# Shaping a nanobody against a bacterial DUF2442 protein

This site poses two chemical problems at once. Its acidic side chains are costly to remove from water unless they find charged or hydrogen-bonding partners, while the aromatic rings nearby favor close, nonpolar company. The target is a bacterial DUF2442 domain-containing protein, possibly just one domain of it, and the binder is a 126-residue nanobody. All structures and binding effects here come from a model, and none has been measured.

Target sequence: MFYKVRDVKPCSNYELLVSFMNGETKLYAVAPLFRKWKPFEMLQSTKGLFEQVKVDAGGYGISWNDEIDLSCNELYHNGVPAR

Starting nanobody: QVQLQESGGGLVQAGGSLTLSCAVSGLPFPTYKMGWFRQAPGKEREFVAAIKWDGDTTYYTDSVKGRFTISRDNAKNTVFLQMNSLKPEDTAVYYCAALDIPLSPGVFYEEYYAYWGQGTQVTVSS

Structure prediction before any mutation:
Amino acid sequence: MFYKVRDVKPCSNYELLVSFMNGETKLYAVAPLFRKWKPFEMLQSTKGLFEQVKVDAGGYGISWNDEIDLSCNELYHNGVPAR
Amino acid sequence: QVQLQESGGGLVQAGGSLTLSCAVSGLPFPTYKMGWFRQAPGKEREFVAAIKWDGDTTYYTDSVKGRFTISRDNAKNTVFLQMNSLKPEDTAVYYCAALDIPLSPGVFYEEYYAYWGQGTQVTVSS
């Protein structure tokens, strides 16, 4: 099952507001990934990079650049419902 | 049970072509990045190619660029490696693998791949 992404909005404190094609919206916290995966630290250290996130073709994920991305299912299963 | 099963290996003359296939079951295939690795006799296993879930973002080791093409069919849960202009140094066991982490930097490093096929032998004669 693919919880395809419709839209992603970067928010404060390295959170993402993720809208899914099924109509759900979730908040996803990126900050825990900084100490888990060293390359994610670039989102803090490179000014403006976090805000450049875009939805991948077909909604199967999101990307900041060629090296830093997250799958749609990661965002869905590890996000929390937004109200 | 996750299962990756390679096929399409064999003996081919230098300059020839071969298509490897990898059938994947037991995981939500279209959200996984997939890779091909190879191990030549007496050498360590090395990265060959990887493909992201979108089917369009691909990565290759330098020695195969322009000759090999990775592709995937998400409807059939299958990843392919088209190998053209084969050279004797391409002789190796080729392994299909699935990346179990949610980020791209891991595609180049075999230690980040959680699921592996049994391998298929490719032999390129001069």
């Amino acid at each position: 099952m693919f919880y395809k992404v419709r839209d992603v909005k970067p928010c404060s404190n390295y959170e993402l507001l993720v809208s899914f094609m099924n109509g759900e919206t979730k908040l996803y916290a990126v900050a825990p990934l900084f100490r888990k995966w060293k390359p994610f630290e670039m989102l803090q250290s490179t000014k403006g990079l976090f805000e450049q996130v875009k939805v991948d073709a077909g909604g199967y994920g999101i990307s900041w650049n060629d090296e830093i991305d997250l799958s749609c299912n990661e965002l869905y299963h590890n996000g929390v419902p937004a109200r | 049970q996750v299962q990756l099963q390679e096929s399409g290996g064999g003996l081919v003359q230098a300059g020839g072509s071969l298509t490897l296939s990898c059938a994947v079951s037991g995981l939500p295939f279209p959200t996984y990045k997939m890779g091909w690795f190879r191990q030549a006799p007496g050498k360590e296993r090395e990265f060959v190619a990887a493909i992201k879930w979108d089917g369009d973002t691909t990565y290759y080791t330098d020695s195969v660029k322009g000759r090999f093409t990775i592709s995937r069919d998400n409807a059939k849960n299958t990843v392919f490696l088209q190998m053209n202009s084969l050279k004797p140094e391409d002789t190796a066991v080729y392994y299909c693998a699935a990346l179990d982490i949610p980020l791209s930097p891991g595609v180049f490093y075999e230690e980040y791949y959680a699921y592996w096929g049994q391998g298929t032998q490719v032999t390129v004669s001069s």

Residues are numbered sequentially along each chain, not by an antibody scheme. Each round makes substitutions in the template, the best nanobody so far, and is compared with it. The starting template has no reliably predicted binding position.

## Round 1: Trp53→Thr/Ile101→Val

The predicted effect of Trp53→Thr/Ile101→Val is negative, and the template stays. Both substitutions shrink a side chain, one in CDR2 and one in CDR3. Neither design docks convincingly, so contacts cannot explain the decline.

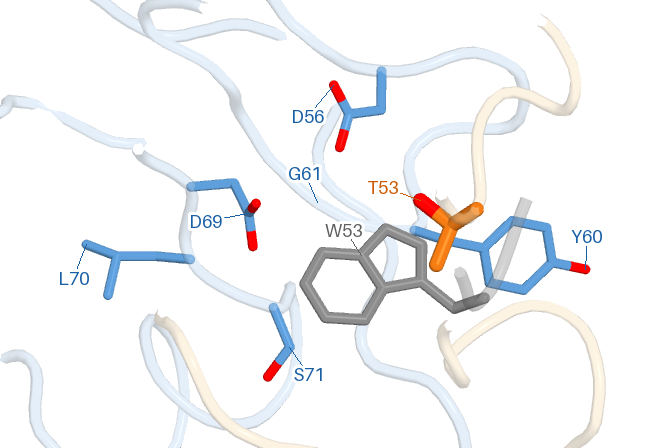
Trp53→Thr with target Asp56, Tyr60 and Asp69, showing the old side chain in gray, the new one in orange and target residues in blue. Here and below, any dashes link polar atoms that lie close in one sampled model; the discussion ignores those that don't recur across predictions.

## Round 2: Asp56→Ser/Pro105→Gly

Asp56→Ser/Pro105→Gly leaves the score about level and is not kept. Removing a negative charge from CDR2 and a rigid ring from CDR3 still yields no dependable placement.

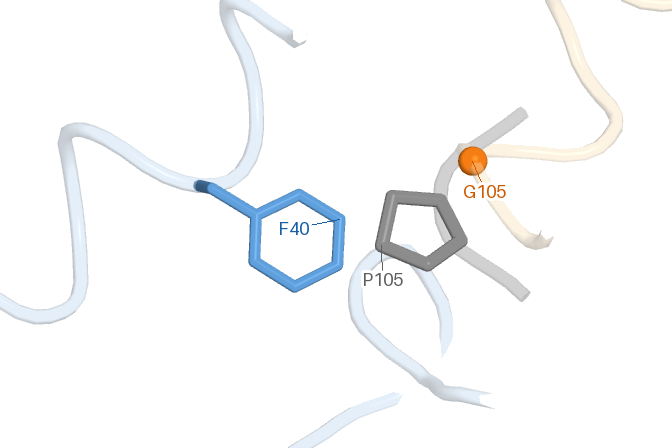
Pro105→Gly with target Phe40, the old binder overlaid on the new pose.

## Round 3: Trp53→Tyr/Pro102→Trp

With Trp53→Tyr/Pro102→Trp, the predicted effect is neutral. CDR2 exchanges one aromatic group for another and CDR3 gains a large one, but the docking remains uncertain. The template is unchanged.

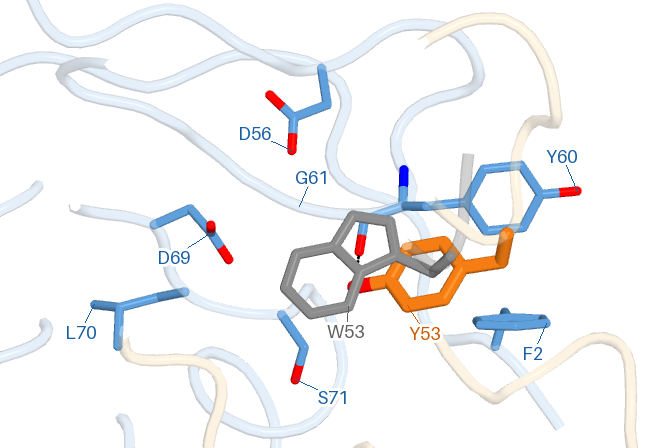
Trp53→Tyr with target Phe2, Tyr60 and Asp69.

## Round 4: Thr31→Val/Tyr112→Val

Thr31→Val/Tyr112→Val makes little difference to the score and is set aside. CDR1 loses a hydroxyl and CDR3 a phenol ring. Without a trustworthy complex, this says little about either position.

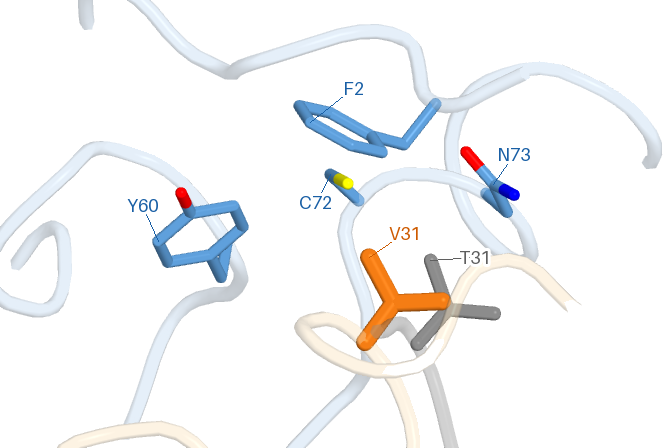
Thr31→Val with target Phe2, Tyr60 and Asn73.

## Round 5: Ser104→Met

Ser104→Met makes the modelled interaction much stronger and becomes the template. A credible complex now appears, with this CDR3 methionine lying against target Asp66 and Glu67 and forming a main-chain hydrogen bond with Glu67.

Even acidic residues have nonpolar carbons to pack against. Methionine's long, flexible side chain may cover them and help hold the two backbones together.

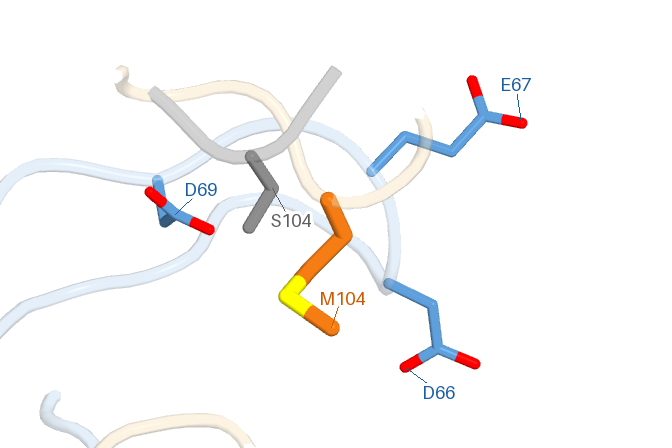
Ser104→Met with target Asp66, Glu67 and Asp69.

## Round 6: Thr31→Val

Thr31→Val on its own is inferior by the score and is dropped. In CDR1, threonine touches target Phe2, whereas valine touches Asn73. The two are similar in shape, so the lost hydroxyl may matter, although no hydrogen bond is seen to support that idea.

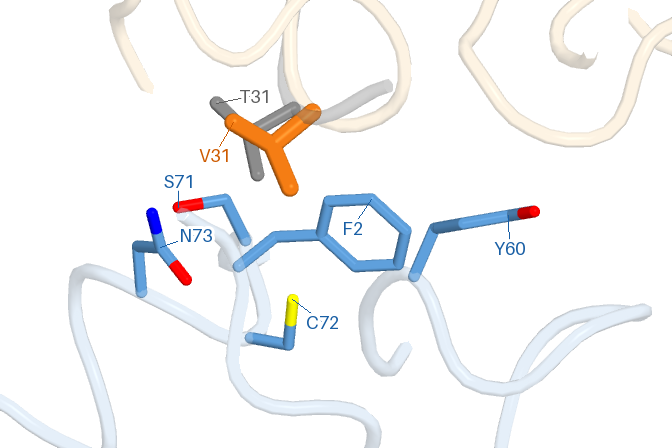
Thr31→Val with target Phe2, Ser71 and Asn73.

## Round 7: Pro30→Phe

Pro30→Phe has a strongly negative predicted effect, and proline stays. This CDR1 proline rests against target Phe2 and Tyr60. Phenylalanine keeps Tyr60 but trades Phe2 for Cys72. The compact proline probably fits these rings better, and may also steady the loop.

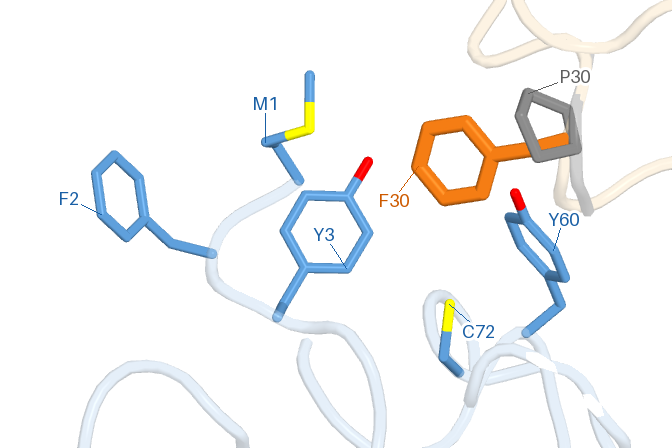
Pro30→Phe with target Phe2, Tyr60 and Cys72.

## Round 8: Trp53→Ile/Pro102→Met

The modelled interaction gets far weaker with Trp53→Ile/Pro102→Met, which is discarded. In the template, Trp53 hydrogen-bonds to target Asp56 and spreads across that residue, Tyr60, Gly61 and Asp69 through Ser71. Pro102 nestles against target Trp37 and Phe40, with a backbone hydrogen bond to Asp69.

The variant docks differently: Ile53 meets target Phe2 and Tyr60, and Met102 meets Asn73 and His77. Two likely anchors change together, so the loss cannot be assigned to one.

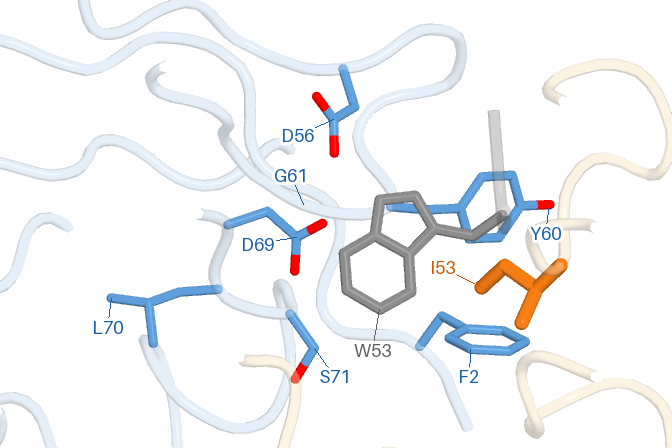
Trp53→Ile with target Asp56, Tyr60 and Asp69.

## Round 9: Lys52→Arg/Leu103→Gly

Lys52→Arg/Leu103→Gly is superior by the score, and both substitutions carry forward. In CDR2, Lys52 forms salt bridges with target Asp56 and Asp69 and a hydrogen bond with Ser63. Of these partners arginine keeps only Asp69, but it also reaches the backbone of Asn65.

In CDR3, Gly103 gives up leucine's contacts with target Trp37, Pro39 and Phe40, and takes over from Pro102 in bonding to the Asp69 backbone. Binder Thr57 and Tyr59 also engage target Asp66, and Pro102 reaches Leu70. The added polar contacts may outweigh the lost packing, but neither substitution can be credited alone.

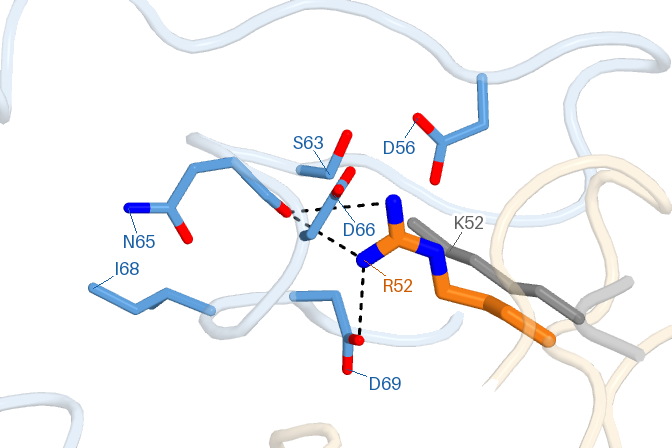
Lys52→Arg with target Asp56, Asn65 and Asp69.

## Round 10: Pro102→Trp

For Pro102→Trp the predicted effect is sharply negative, so the template stands. Tryptophan still touches target Trp37 but exchanges Phe40 and Leu70 for Leu33 and Glu74. Binder Pro28, Thr57 and Ile101 lose contacts too, suggesting that the bulky ring disturbs the wider fit.

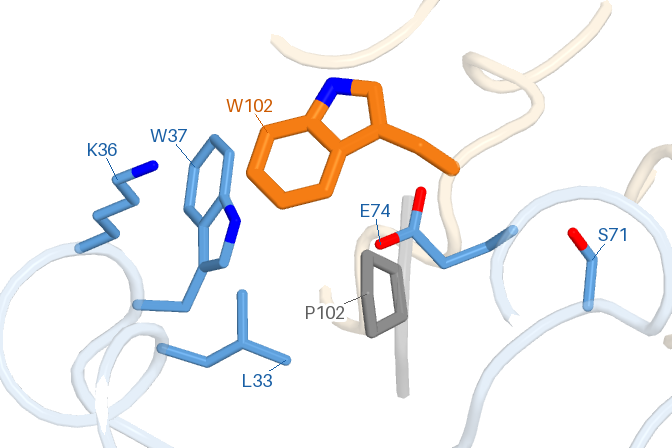
Pro102→Trp with target Leu33, Trp37 and Glu74, the old binder overlaid on the new pose.

## Round 11: Arg52→Tyr

Arg52→Tyr is far inferior by the score and is rejected. Arginine pairs with target Asp69 and bonds to the Asn65 backbone, while the tyrosine variant has no reliable placement. This acidic patch probably needs the positive charge that both lysine and arginine supply.

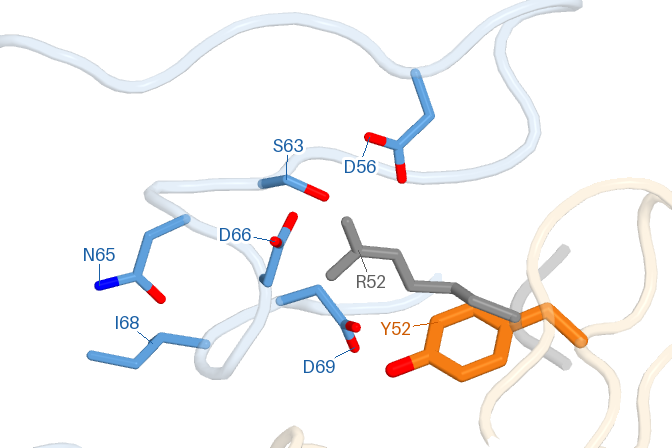
Arg52→Tyr with target Asp56, Asn65 and Asp69.

## Round 12: Lys33→Arg/Met104→Glu

Lys33→Arg/Met104→Glu greatly weakens the modelled interaction and is not adopted. The template's Lys33, in CDR1, forms a salt bridge with target Asp69, and its Met104 lies along Asp66 and Glu67. The variant no longer docks with any certainty. Glutamate could be repelled by those acids, but the paired change leaves the cause open.

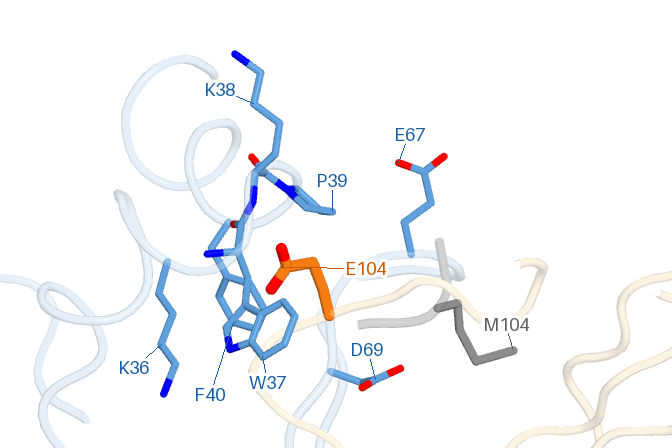
Met104→Glu with target Trp37, Glu67 and Asp69, the variant overlaid on the earlier design's pose.

## Round 13: Arg52→Lys/Gly103→Ala

The predicted effect of Arg52→Lys/Gly103→Ala is heavily negative, and the template is retained. Lysine recovers its bonds to target Asp56 and Ser63 but loses the one to Asn65. Alanine touches Phe40 and lacks glycine's hydrogen bonds to Asp69. Binder Thr57 and Met104 also leave target Asp66, and Pro105 leaves Glu67.

Alanine may offer neither glycine's backbone freedom nor leucine's coverage, though its effect is not separated from lysine's.

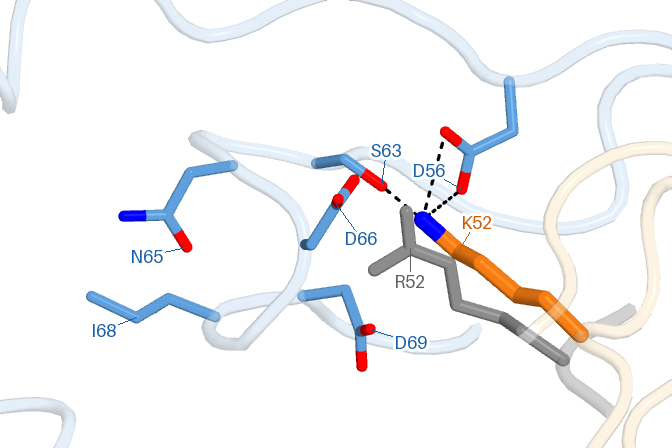
Arg52→Lys with target Asp56, Ser63 and Asp69.

## Round 14: Lys33→Arg

Lys33→Arg alone makes the modelled interaction much weaker, so lysine remains. Its salt bridge with target Asp69 gives way to a complex with no dependable geometry. Since the charge is preserved, arginine's larger, flat tip probably fits poorly here. This substitution could account for round 12 without any harm from Glu104.

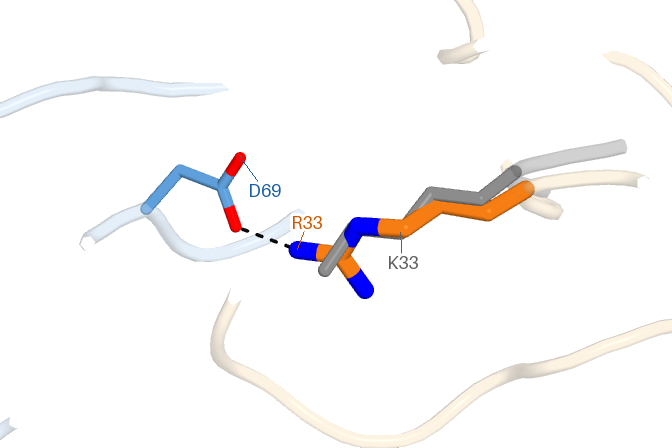
Lys33→Arg with target Asp69.

## Round 15: Gly103→Ile/Pro105→Ser

Gly103→Ile/Pro105→Ser has a positive predicted effect and becomes the template. Isoleucine covers target Trp37, Pro39 and Phe40, as leucine once did. Glycine's bonds to Asp69 disappear, but binder Pro102 regains its backbone bond there while leaving Leu70.

Pro105 simply rests on target Pro39 and Glu67, whereas serine hydrogen-bonds to Glu67 through both its side chain and its backbone. Proline has no amide hydrogen to donate. Both changes suit their surroundings, and their shares of the gain are unknown.

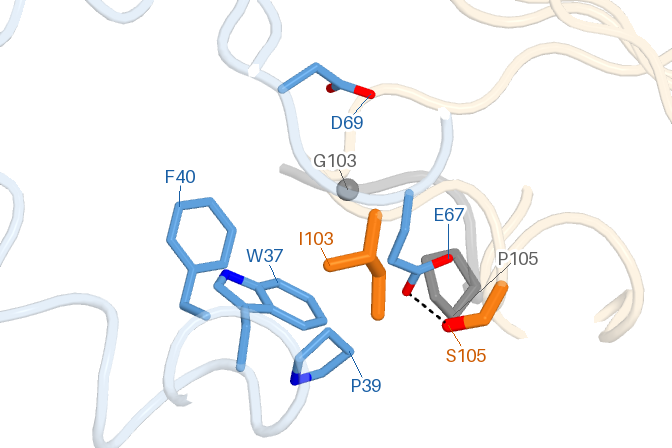
Gly103→Ile/Pro105→Ser with target Trp37, Pro39, Phe40 and Glu67.

## Round 16: Thr31→Ser/Met104→Ile

By the score, Thr31→Ser/Met104→Ile is inferior, and it is not kept. Thr31 now sits against target Asn73, while the smaller serine only grazes that region. Ile104 retains methionine's contacts and adds target Ile68 and Asp69.

Elsewhere, binder Arg52 trades its bond to target Asn65 for a salt bridge with Asp56, and binder Pro28 leaves Phe2. With gains and losses mixed, the contacts do not clearly explain the decline.

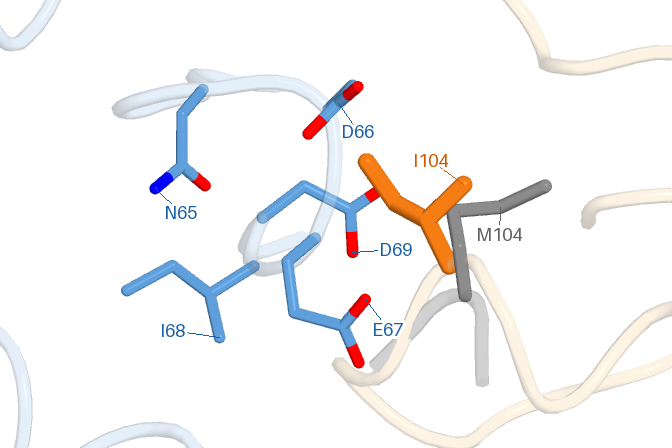
Met104→Ile with target Asp66, Glu67, Ile68 and Asp69.

## Round 17: Asp54→Glu/Pro102→Leu

Under Asp54→Glu/Pro102→Leu the modelled interaction weakens severely, and the template holds. Binder Asp54, in CDR2, lies near the like-charged target Asp56, and glutamate keeps that charge. Leucine replaces the proline that fits against target Trp37 and Phe40 and bonds to Asp69. No convincing complex remains. Round 10 makes the loss of proline a plausible cause, but Glu54 may contribute.

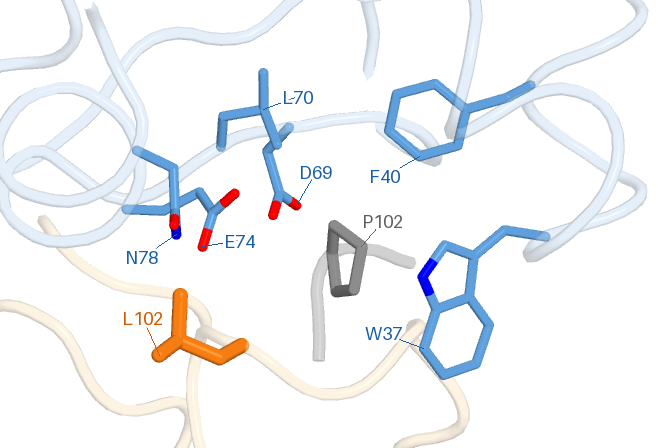
Pro102→Leu with target Trp37, Phe40 and Asp69, the variant overlaid on the earlier design's pose.

## Round 18: Thr57→Pro

Thr57→Pro is about neutral in its predicted effect, so threonine stays. Either CDR2 residue touches target Asp66. Binder Asp54 gains a contact with target Ala57, while binder Asp56 approaches the like-charged target Asp66, and these shifts may cancel.

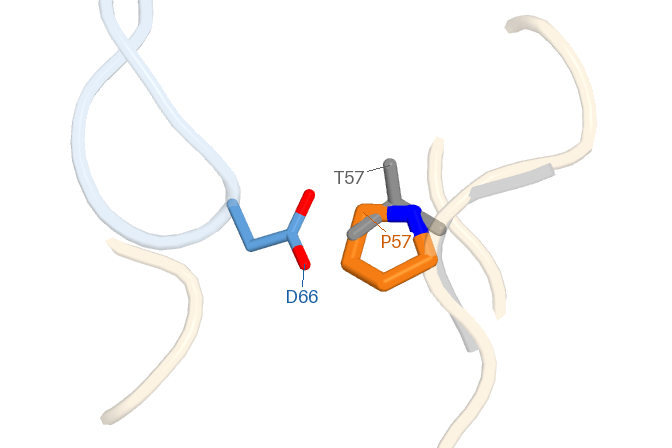
Thr57→Pro with target Asp66.

## What the target wants from a binder

The best design is the round 15 template, which carries Lys52→Arg/Leu103→Ile/Ser104→Met/Pro105→Ser relative to the start. It is far superior by the score, and its interface is predicted with confidence.

Final nanobody: QVQLQESGGGLVQAGGSLTLSCAVSGLPFPTYKMGWFRQAPGKEREFVAAIRWDGDTTYYTDSVKGRFTISRDNAKNTVFLQMNSLKPEDTAVYYCAALDIPIMSGVFYEEYYAYWGQGTQVTVSS

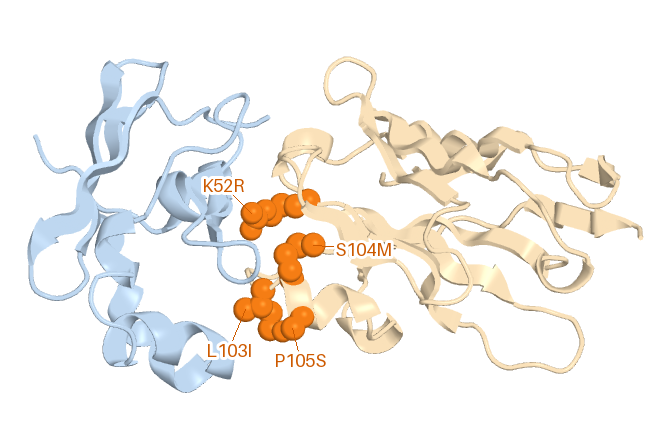
The final complex, with the target in pale blue, the binder in pale orange and side chains that differ from the start as orange spheres.

The predictions favor two positive charges around target Asp69: lysine specifically at binder position 33, and a basic residue at 52, arginine in the best design. Beside them, the binder's Trp53 supplies a broad ring and a hydrogen bond to target Asp56. In CDR1, compact Pro30 fits target Phe2 and Tyr60, and threonine is preferred at 31.

In CDR3, the predictions favor Pro102 and a branched hydrophobic residue at 103 against target Trp37 and Phe40, although glycine also serves at 103 alongside Arg52. Met104, the only substitution to bring a gain on its own, follows target Asp66 and Glu67, and Ser105 donates hydrogen bonds to Glu67.

The model argues against large aromatics at binder positions 30 and 102, tyrosine at 52 and arginine at 33. Even a substitution that preserves charge can undo the predicted fit.